User: The target is the bacterial protein YjdM C-terminal domain-containing protein.

Target sequence: MSVLMIYKERACAPHMRQERNDVTDEIIVKDSNGARLADGDDVTLIKDLKVKGTSETLKRGTLVRNIRLTDAPGEIECSTKQVKGLVLKTEFLKKA

Starting antibody Fv, with VH and VL each numbered sequentially: VH: EVQLVESGGGVVQPGGSLRLSCVASGFTFRSYNMNWVRQAPGKGLEWVAFVESPLNEKYYAESVRGRFTISRDDSKNTVFLQMDSLRPEDTAIYYCAKEPKIYPEEPSGIYFDHWGQGTLVTVSS VL: QSALTQPASVSGSPGQSITISCTGTTSNIGGGNGVSWYQQHPGKAPKAIIFDTSNRLSGISNRFSGSKFGNTASLTISGLQAEDEADYYCAATTDDSPILFGGGTKVTVL

Modelled complex:
Amino acid sequence: MSVLMIYKERACAPHMRQERNDVTDEIIVKDSNGARLADGDDVTLIKDLKVKGTSETLKRGTLVRNIRLTDAPGEIECSTKQVKGLVLKTEFLKKA
Amino acid sequence: EVQLVESGGGVVQPGGSLRLSCVASGFTFRSYNMNWVRQAPGKGLEWVAFVESPLNEKYYAESVRGRFTISRDDSKNTVFLQMDSLRPEDTAIYYCAKEPKIYPEEPSGIYFDHWGQGTLVTVSS
Amino acid sequence: QSALTQPASVSGSPGQSITISCTGTTSNIGGGNGVSWYQQHPGKAPKAIIFDTSNRLSGISNRFSGSKFGNTASLTISGLQAEDEADYYCAATTDDSPILFGGGTKVTVL
């Protein structure tokens, strides 16, 4: 079956990913300090993040458990107590 | 193109059960919260349940808690609604609905950006 | 579960502007959560037209605009056309529910 994926990129979350779509077989995702992230890791926020369109602010130091990687190296998927279905930039995260 | 196709509706007597399915395509299904929303004949929209991604936690309207179970199978791009102990007031068209992902720095909020065409459930003696 | 309050019906003539109100409380519309709007033609599924109070979804005419002030959100349809005749629902997150719909407004084009 077709596995042309690794090149004919293109994108899952709309913004904040590398655009160039020349994705290798392995995507390495790193937190703000360069530590490697993996599915199931816990992270903490290194700054407050206001969630536009909601009344919620995710506070610095908030623990975000059990993250999931995407096919974009600058972001992760997660859910917090306050916000479900969230995508965070790794530049705002520190591996716990 | 995002598509959501519901099935499993039908006619059932009070106290009976039905299982609804919604098959999704055109997006990375496992990454999105999925919802059921119902509409009784001639009435408005009522949220029923959702299952979140990535943790698969499940949430229900009070009117269905304990009787309905939402679930998903990411390998089949399918969300389900198991409906038990059905009542006449559960009679409705049941829609499958997709949420977008939430990015803190972009306009967002909880809303349903794509809907299926619905499947009719009739609970009647 | 209480619905957000919408008028049952609103009517206008072709080319006019109409406004549909959606009133909640400080715990939902007034509390900083965005409002979404849905259009539903007879026999069809709902379709999202506005999210986060004022953002149109892709492909939605700029004749549709949304706003809010205090506890009330508004959907305005300018240049009213026959195909705008439909039911319209607002929705918002509440403290107790992930989403709460308004009761719906039937728009009639005279």
């Amino acid at each position: 079956m077709s596995v042309l994926m690794i090149y004919k990129e293109r994108a899952c979350a709309p913004h904040m990913r590398q655009e160039r779509n020349d994705v290798t077989d392995e995507i390495i995702v790193k937190d703000s300090n360069g530590a490697r992230l993996a599915d199931g890791d816990d992270v903490t926020l290194i700054k407050d993040l206001k969630v536009k369109g909601t009344s919620e602010t995710l506070k610095r130091g908030t623990l975000v458990r059990n993250i999931r990687l995407t096919d974009a190296p600058g972001e992760i998927e997660c859910s917090t107590k306050q916000v479900k279905g969230l995508v965070l930039k790794t530049e705002f995260l520190k591996k716990a | 193109e995002v598509q959501l196709v519901e099935s499993g509706g039908g006619v059932v007597q009070p106290g009976g059960s039905l299982r609804l399915s919604c098959v999704a395509s055109g997006f990375t299904f496992r990454s999105y919260n999925m919802n059921w929303v119902r509409q009784a004949p001639g009435k408005g929209l009522e949220w029923v349940a959702f299952v979140e991604s990535p943790l698969n936690e499940k949430y229900y309207a009070e009117s269905v808690r304990g009787r309905f179970t939402i679930s998903r199978d990411d390998s089949k791009n399918t969300v389900f609604l198991q409906m038990d102990s059905l009542r006449p007031e559960d009679t409705a068209i049941y829609y499958c609905a997709k949420e977008p992902k939430i990015y803190p720095e972009e306009p967002s909020g909880i809303y349903f950006d794509h809907w299926g065409q619905g499947t009719l459930v009739t609970v009647s003696s | 579960q209480s619905a957000l309050t919408q008028p049952a019906s609103v009517s206008g003539s072709p080319g006019q502007s109409i406004t549909i109100s959606c009133t909640g409380t400080t715990s939902n519309i007034g509390g900083g959560n965005g409002v979404s709007w849905y259009q539903q033609h007879p026999g069809k599924a709902p379709k999202a037209i506005i999210f986060d109070t004022s953002n149109r979804l892709s492909g939605i005419s700029n004749r549709f605009s949304g706003s809010k002030f205090g506890n009330t959100a508004s959907l305005t349809i300018s240049g009213l056309q026959a195909e705008d005749e439909a039911d319209y629902y607002c929705a918002a997150t509440t403290d107790d529910s992930p989403i709460l719909f308004g009761g719906g407004t039937k728009v009639t084009v005279l």

All structures and binding outcomes here are model predictions, not measurements.

What happens with VH p.Arg30Met and p.Ser53Tyr? Arg30 hydrogen-bonds through its backbone to target Arg68 despite their like charges, and Ser53 bonds to target Arg68 and Ser79.

Advisor: The pair is predicted to destabilize the complex greatly, and the variant has no reliable pose. Tyrosine may be too large for the serine's place, though either change could be responsible.

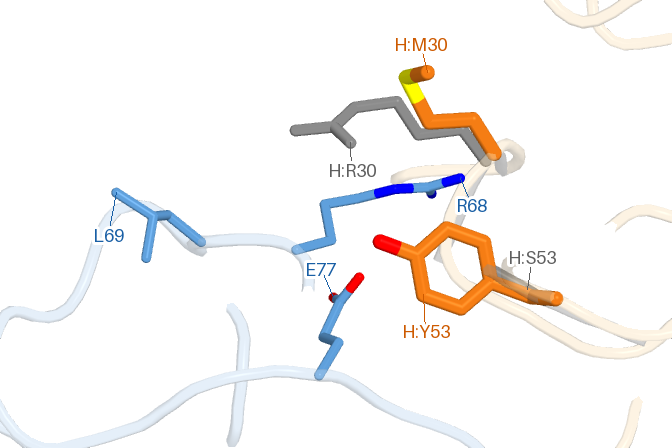
VH p.Arg30Met and p.Ser53Tyr overlaid on the parent pose near target Arg68, Leu69 and Glu77, with old side chains gray, new ones orange and target residues blue. Only one of the repeated predictions is pictured each time, with dashes for its possible hydrogen bonds; a bond that most other predictions lack is treated as absent in the text.

User: What about VH p.Thr28Ser and p.Tyr103Arg? Thr28 has no lasting contact, while Tyr103 rests against target Val87.

Advisor: Predicted affinity is higher, so this becomes the parent sequence. Arg103 keeps the Val87 contact and adds a salt bridge to target Glu75, while VH Glu105 loses its bridge to target Lys89. Ser28 stays uninvolved, so the new charge pair is the likelier explanation.

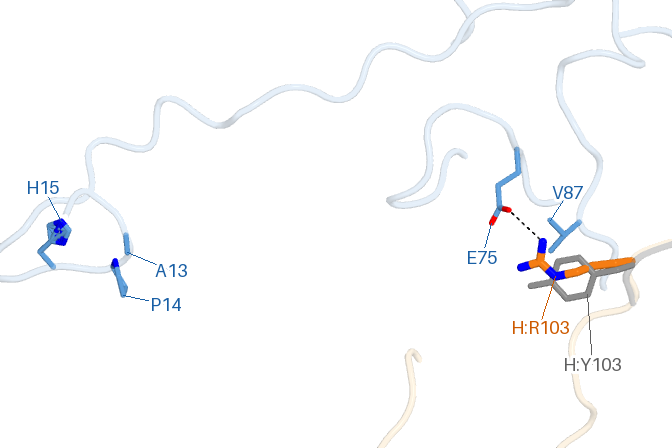
VH p.Tyr103Arg with target residues including Glu75 and Val87.

User: And VH p.Pro54Ala with p.Leu55Ala? Pro54 lies against target Arg68 and Cys78, with a backbone bond to Arg68, and Leu55 touches target Asn66.

Advisor: This variant underperforms in silico. Neither alanine holds a contact, and hydrogen bonds from VH Ser53 to target Ser79 and VH Tyr59 to target Lys84 disappear. The larger side chains probably help seat CDR-H2.

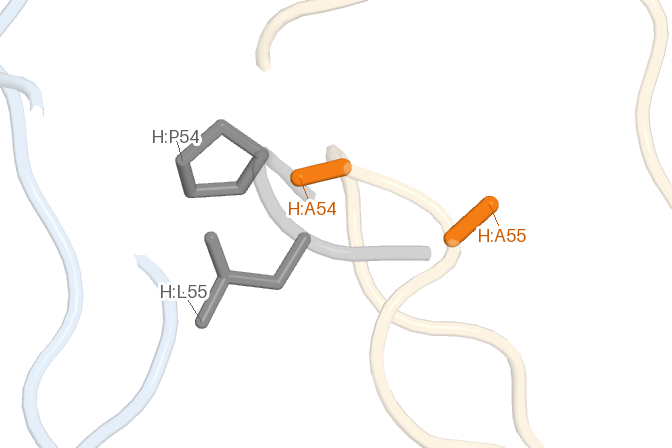
VH p.Pro54Ala and p.Leu55Ala with the parent overlaid on the new pose, and no target residue near enough to draw.

User: How do VH p.Ser31His and p.Arg103Asp fare? Ser31 hydrogen-bonds to target Glu77, and Arg103 contacts target Glu75 and Val87.

Advisor: They are computed to be highly unfavorable, with no dependable pose. Aspartate would likely repel Glu75, and histidine may crowd Glu77.

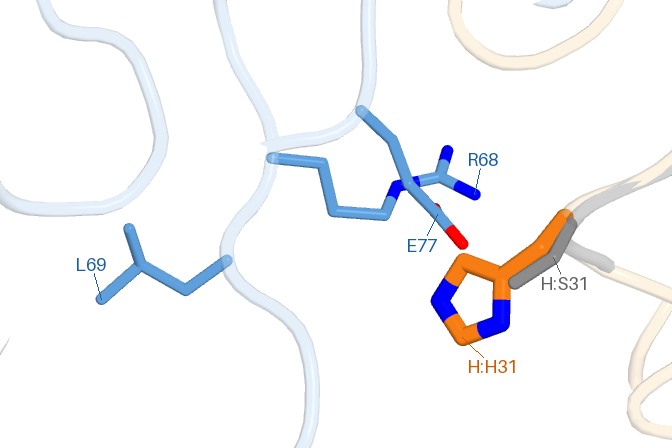
VH p.Ser31His overlaid on the parent pose beside target Arg68, Leu69 and Glu77.

User: What of VH p.Ser31Gly and p.Leu55Ile, at the residues touching target Glu77 and Asn66, respectively?

Advisor: Predicted affinity is much lower, and the model cannot place the variant with confidence. Glycine lacks the hydroxyl that can bond to Glu77, and isoleucine's branching near the backbone may fit poorly.

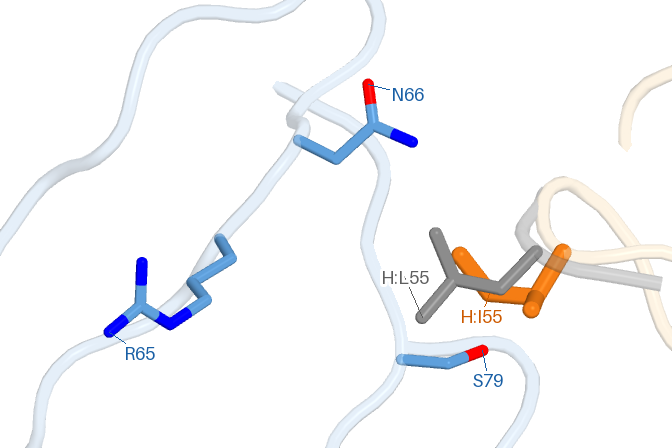
VH p.Leu55Ile with target Arg65, Asn66 and Ser79.

User: Suppose we make VH p.Arg103Tyr and p.Glu106Tyr. Arg103 pairs with target Glu75 and touches Val87, while Glu106 only grazes target Lys52.

Advisor: The combination is predicted to destabilize the complex. Tyr103 retains Val87 but loses the Glu75 bridge, and Tyr106 still only brushes Lys52. VH Glu105 regains its bridge to target Lys89, while VH Pro104 leaves target Leu49. This supports a preference for arginine at 103, without isolating it.

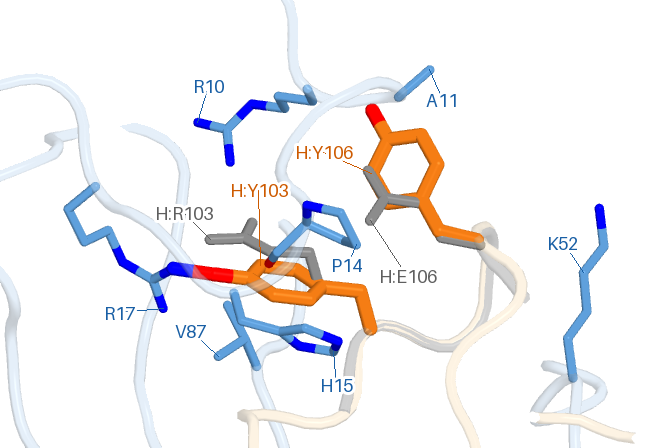
VH p.Arg103Tyr and p.Glu106Tyr with the parent overlaid on the new pose, near target residues including Lys52 and Val87.

User: What about VH p.Glu57Tyr and p.Ile102Phe? Glu57 forms a salt bridge with target Lys84. Ile102 nestles against target Val83 and Leu86, pairing backbones with Gly85 and Val87.

Advisor: The variant underperforms badly in silico and yields no trustworthy pose. Tyrosine cannot replace the charge pair, and phenylalanine may be too bulky to let the backbones meet.

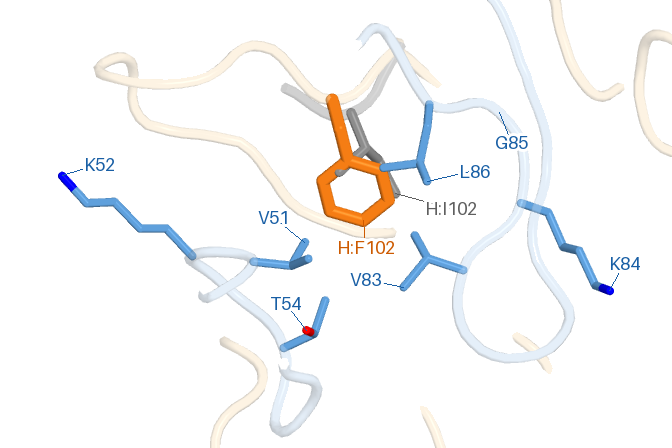
VH p.Ile102Phe overlaid on the parent pose among target residues including Val83, Gly85 and Leu86.

User: And VH p.Arg30Tyr with p.Ser31Asn? Arg30 leans on target Arg68 and bonds to it through the backbone, while Ser31 bonds to target Glu77.

Advisor: Predicted affinity is far lower, and the pose is uncertain. Any relief from removing the like charge apparently fails to offset reshaping this part of CDR-H1.

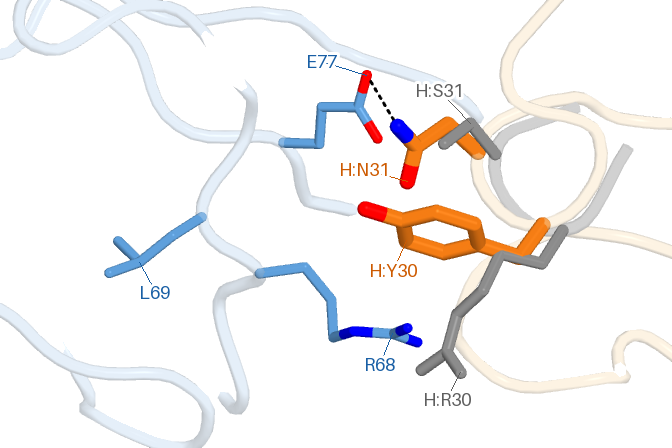
VH p.Arg30Tyr and p.Ser31Asn with target Arg68, Leu69 and Glu77.

User: How about VH p.Glu52Asp and p.Ile110Tyr? Glu52 hydrogen-bonds to target Ser79, and Ile110 has no consistent contact.

Advisor: These changes are predicted to stabilize the complex, and both enter the parent sequence. The shorter Asp52 keeps the Ser79 bond, and Tyr110 hydrogen-bonds to the backbone of target Lys84. VH Asn33 now bonds to that backbone too, and VH Leu55 touches Ser79. A better-anchored target loop plausibly explains the gain.

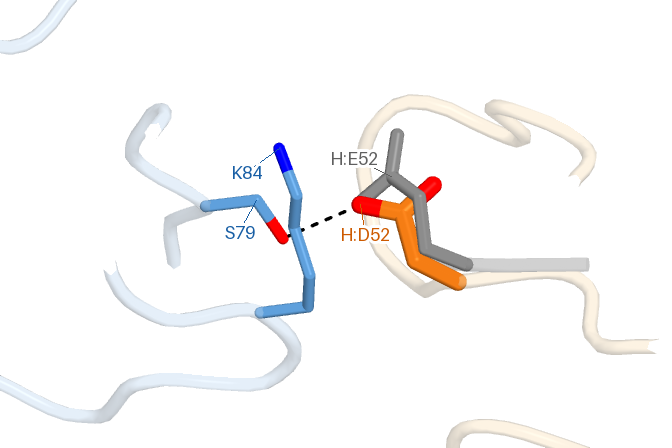
VH p.Glu52Asp with target Ser79 and Lys84.

User: What do VH p.Ser31Asn and p.Tyr110Phe do? The current residues bond to target Glu77 and the target Lys84 backbone, respectively.

Advisor: They are computed to be strongly unfavorable. Asn31 still bonds to Glu77, but Phe110, lacking a hydroxyl, loses its contact. Bonds from VH Asn33, Asp52 and Pro54 to target Lys84, Ser79 and Arg68, respectively, also vanish. The missing hydroxyl may loosen this network, although the larger Asn31 could also disturb it.

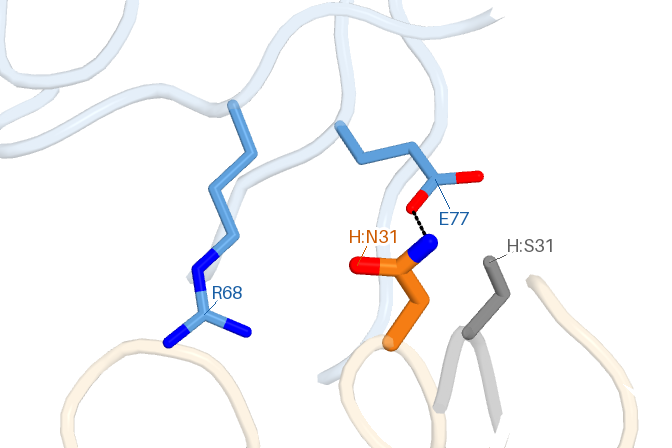
VH p.Ser31Asn with target Arg68 and Glu77.

User: And VH p.Asp52Lys with p.Tyr110Asp, where the present side chains bond to target Ser79 and the target Lys84 backbone?

Advisor: This variant falls far below the parent sequence in silico, without a credible pose. Lysine brings positive charge near Lys84, and aspartate is probably too short to replace tyrosine's bond.

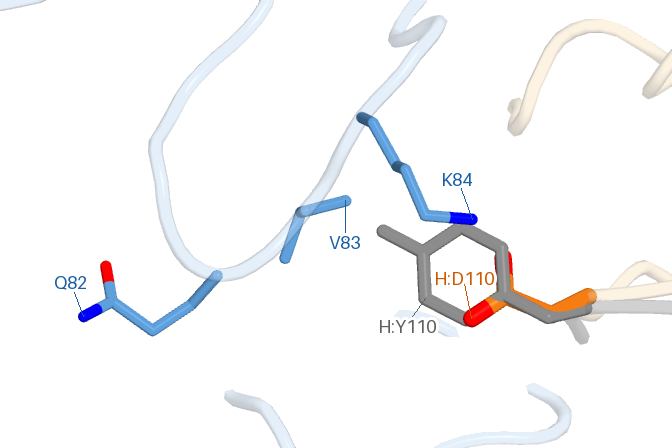
VH p.Tyr110Asp with target Gln82, Val83 and Lys84.

User: What about VH p.Ser31Arg and p.Pro104Glu? Ser31 bonds to target Glu77. Pro104 sits among target Leu49, Val51, Leu86 and Leu88, and pairs backbones with Lys52.

Advisor: A large destabilization of the complex is predicted. Arg31 gains salt bridges to target Glu75 and Glu77, but Glu104 touches only target Leu49 and Phe92 and loses the backbone bond. Putting charge into a hydrophobic patch likely costs more than the bridges return, though Arg31 may carry its own penalty.

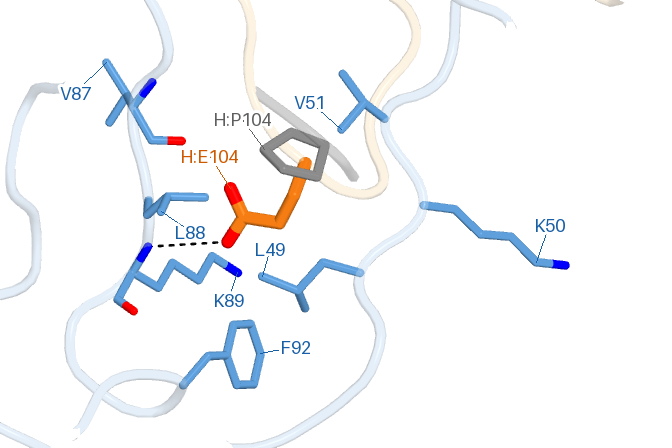
VH p.Pro104Glu with target residues including Leu49, Val51, Leu88 and Phe92.

User: How do VH p.Glu99Phe and p.Lys101Arg compare? Glu99 has no stable contact, while Lys101 pairs with target Glu77 and touches Val87.

Advisor: The variant outperforms in silico and becomes the parent sequence. Arg101 keeps those contacts and also bridges to target Glu75, probably because its broad charged tip can span both acids. VH Asp52 now touches target Lys84, while VH Pro54 loses its backbone bond to target Arg68. Phe99 does not engage the target, so any contribution from it is likely indirect.

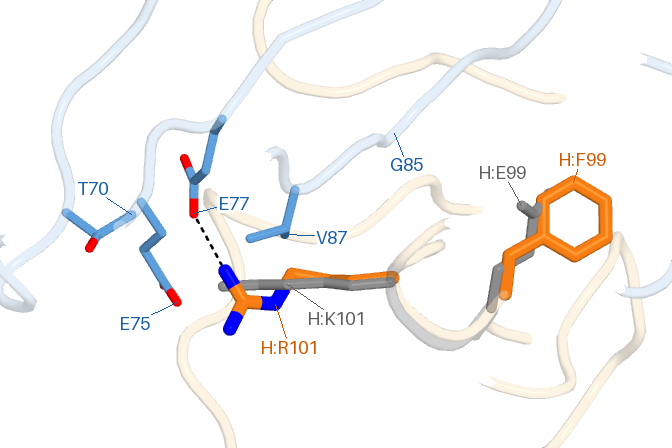
VH p.Glu99Phe and p.Lys101Arg with the parent overlaid on the new pose, near target residues including Glu75, Glu77 and Val87.

User: What follows from VH p.Pro54Leu and p.Tyr110Phe? Pro54 rests on target Arg68, Glu77 and Cys78, and Tyr110 bonds to the target Lys84 backbone.

Advisor: Predicted affinity is sharply lower. Leu54 loses Glu77, and Phe110 again makes no lasting contact. VH Ser53 loses its bond to target Ser79 and now reaches Arg68 through its backbone instead. Both proline's rigidity and tyrosine's hydroxyl may matter.

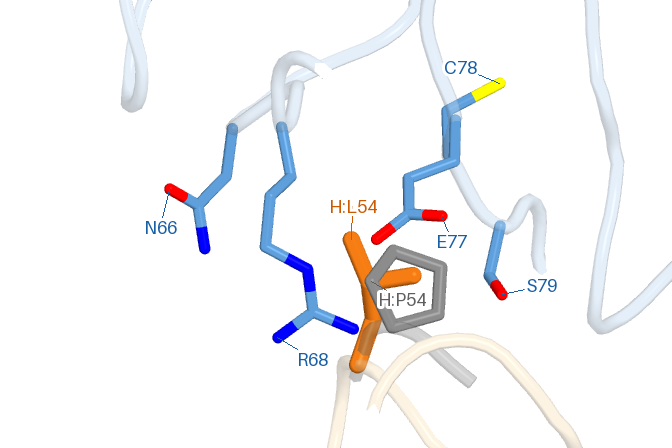
VH p.Pro54Leu with target residues including Arg68, Glu77, Cys78 and Ser79.

User: And VH p.Arg101Lys with VL p.Pro98Leu? Arg101 bridges target Glu75 and Glu77 and touches Val87, while Pro98 has no regular target contact.

Advisor: The pair is computed to be unfavorable. Lys101 keeps Glu77 and Val87 but loses Glu75, and VL Asn33 loses a hydrogen bond to target Ser55. Leu98 remains out of contact. The lost bridge is a likely cause, though an indirect VL effect is possible.

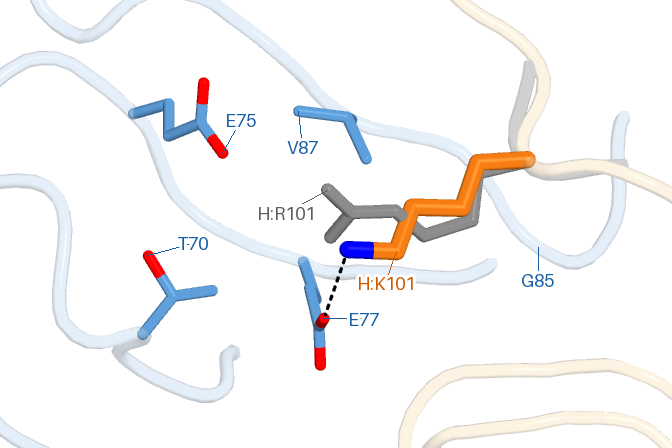
VH p.Arg101Lys with target residues including Glu75, Glu77 and Val87.

User: Which design is best overall, and what does this target want?

Advisor: The best carries VH p.Thr28Ser, p.Glu52Asp, p.Glu99Phe, p.Lys101Arg, p.Tyr103Arg and p.Ile110Tyr. Its predicted affinity is far higher than the starting design's, and its interface is modelled with confidence.

Final sequence: VH: EVQLVESGGGVVQPGGSLRLSCVASGFSFRSYNMNWVRQAPGKGLEWVAFVDSPLNEKYYAESVRGRFTISRDDSKNTVFLQMDSLRPEDTAIYYCAKFPRIRPEEPSGYYFDHWGQGTLVTVSS VL: QSALTQPASVSGSPGQSITISCTGTTSNIGGGNGVSWYQQHPGKAPKAIIFDTSNRLSGISNRFSGSKFGNTASLTISGLQAEDEADYYCAATTDDSPILFGGGTKVTVL

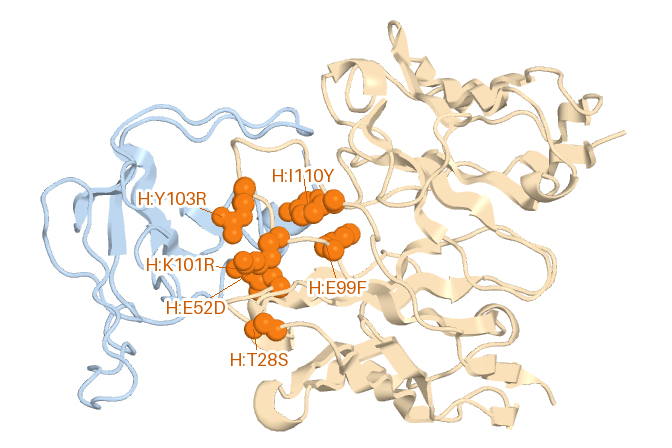
The final complex, with the target pale blue, the binder pale orange and side chains that differ from the start as orange spheres.

Since every variant combines changes, individual preferences are inferences. In CDR-H3, the predictions favor arginine at VH 101 and 103, facing the acidic target strand that carries Glu75 and Glu77. They favor compact, nonpolar VH Ile102 and Pro104 against the hydrophobic patch around target Leu86, where backbone pairing is preserved.

Around target Ser79 and Lys84, they favor acids at VH 52 and 57 and a hydroxyl-bearing tyrosine at VH 110. Small, polar VH Ser31 and Ser53 supply hydrogen bonds, while VH Arg30, Pro54 and Leu55 fit the surface by target Asn66 and Arg68. VL Asn33 and Gly34 hold the target loop from Gly53 to Ser55, though neither is varied.

The predictions argue against replacing VH Ser31, adding bulk at VH 53 or 102, reversing charge at VH 52 or 103, putting charge at VH 104, or removing the hydroxyl at VH 110.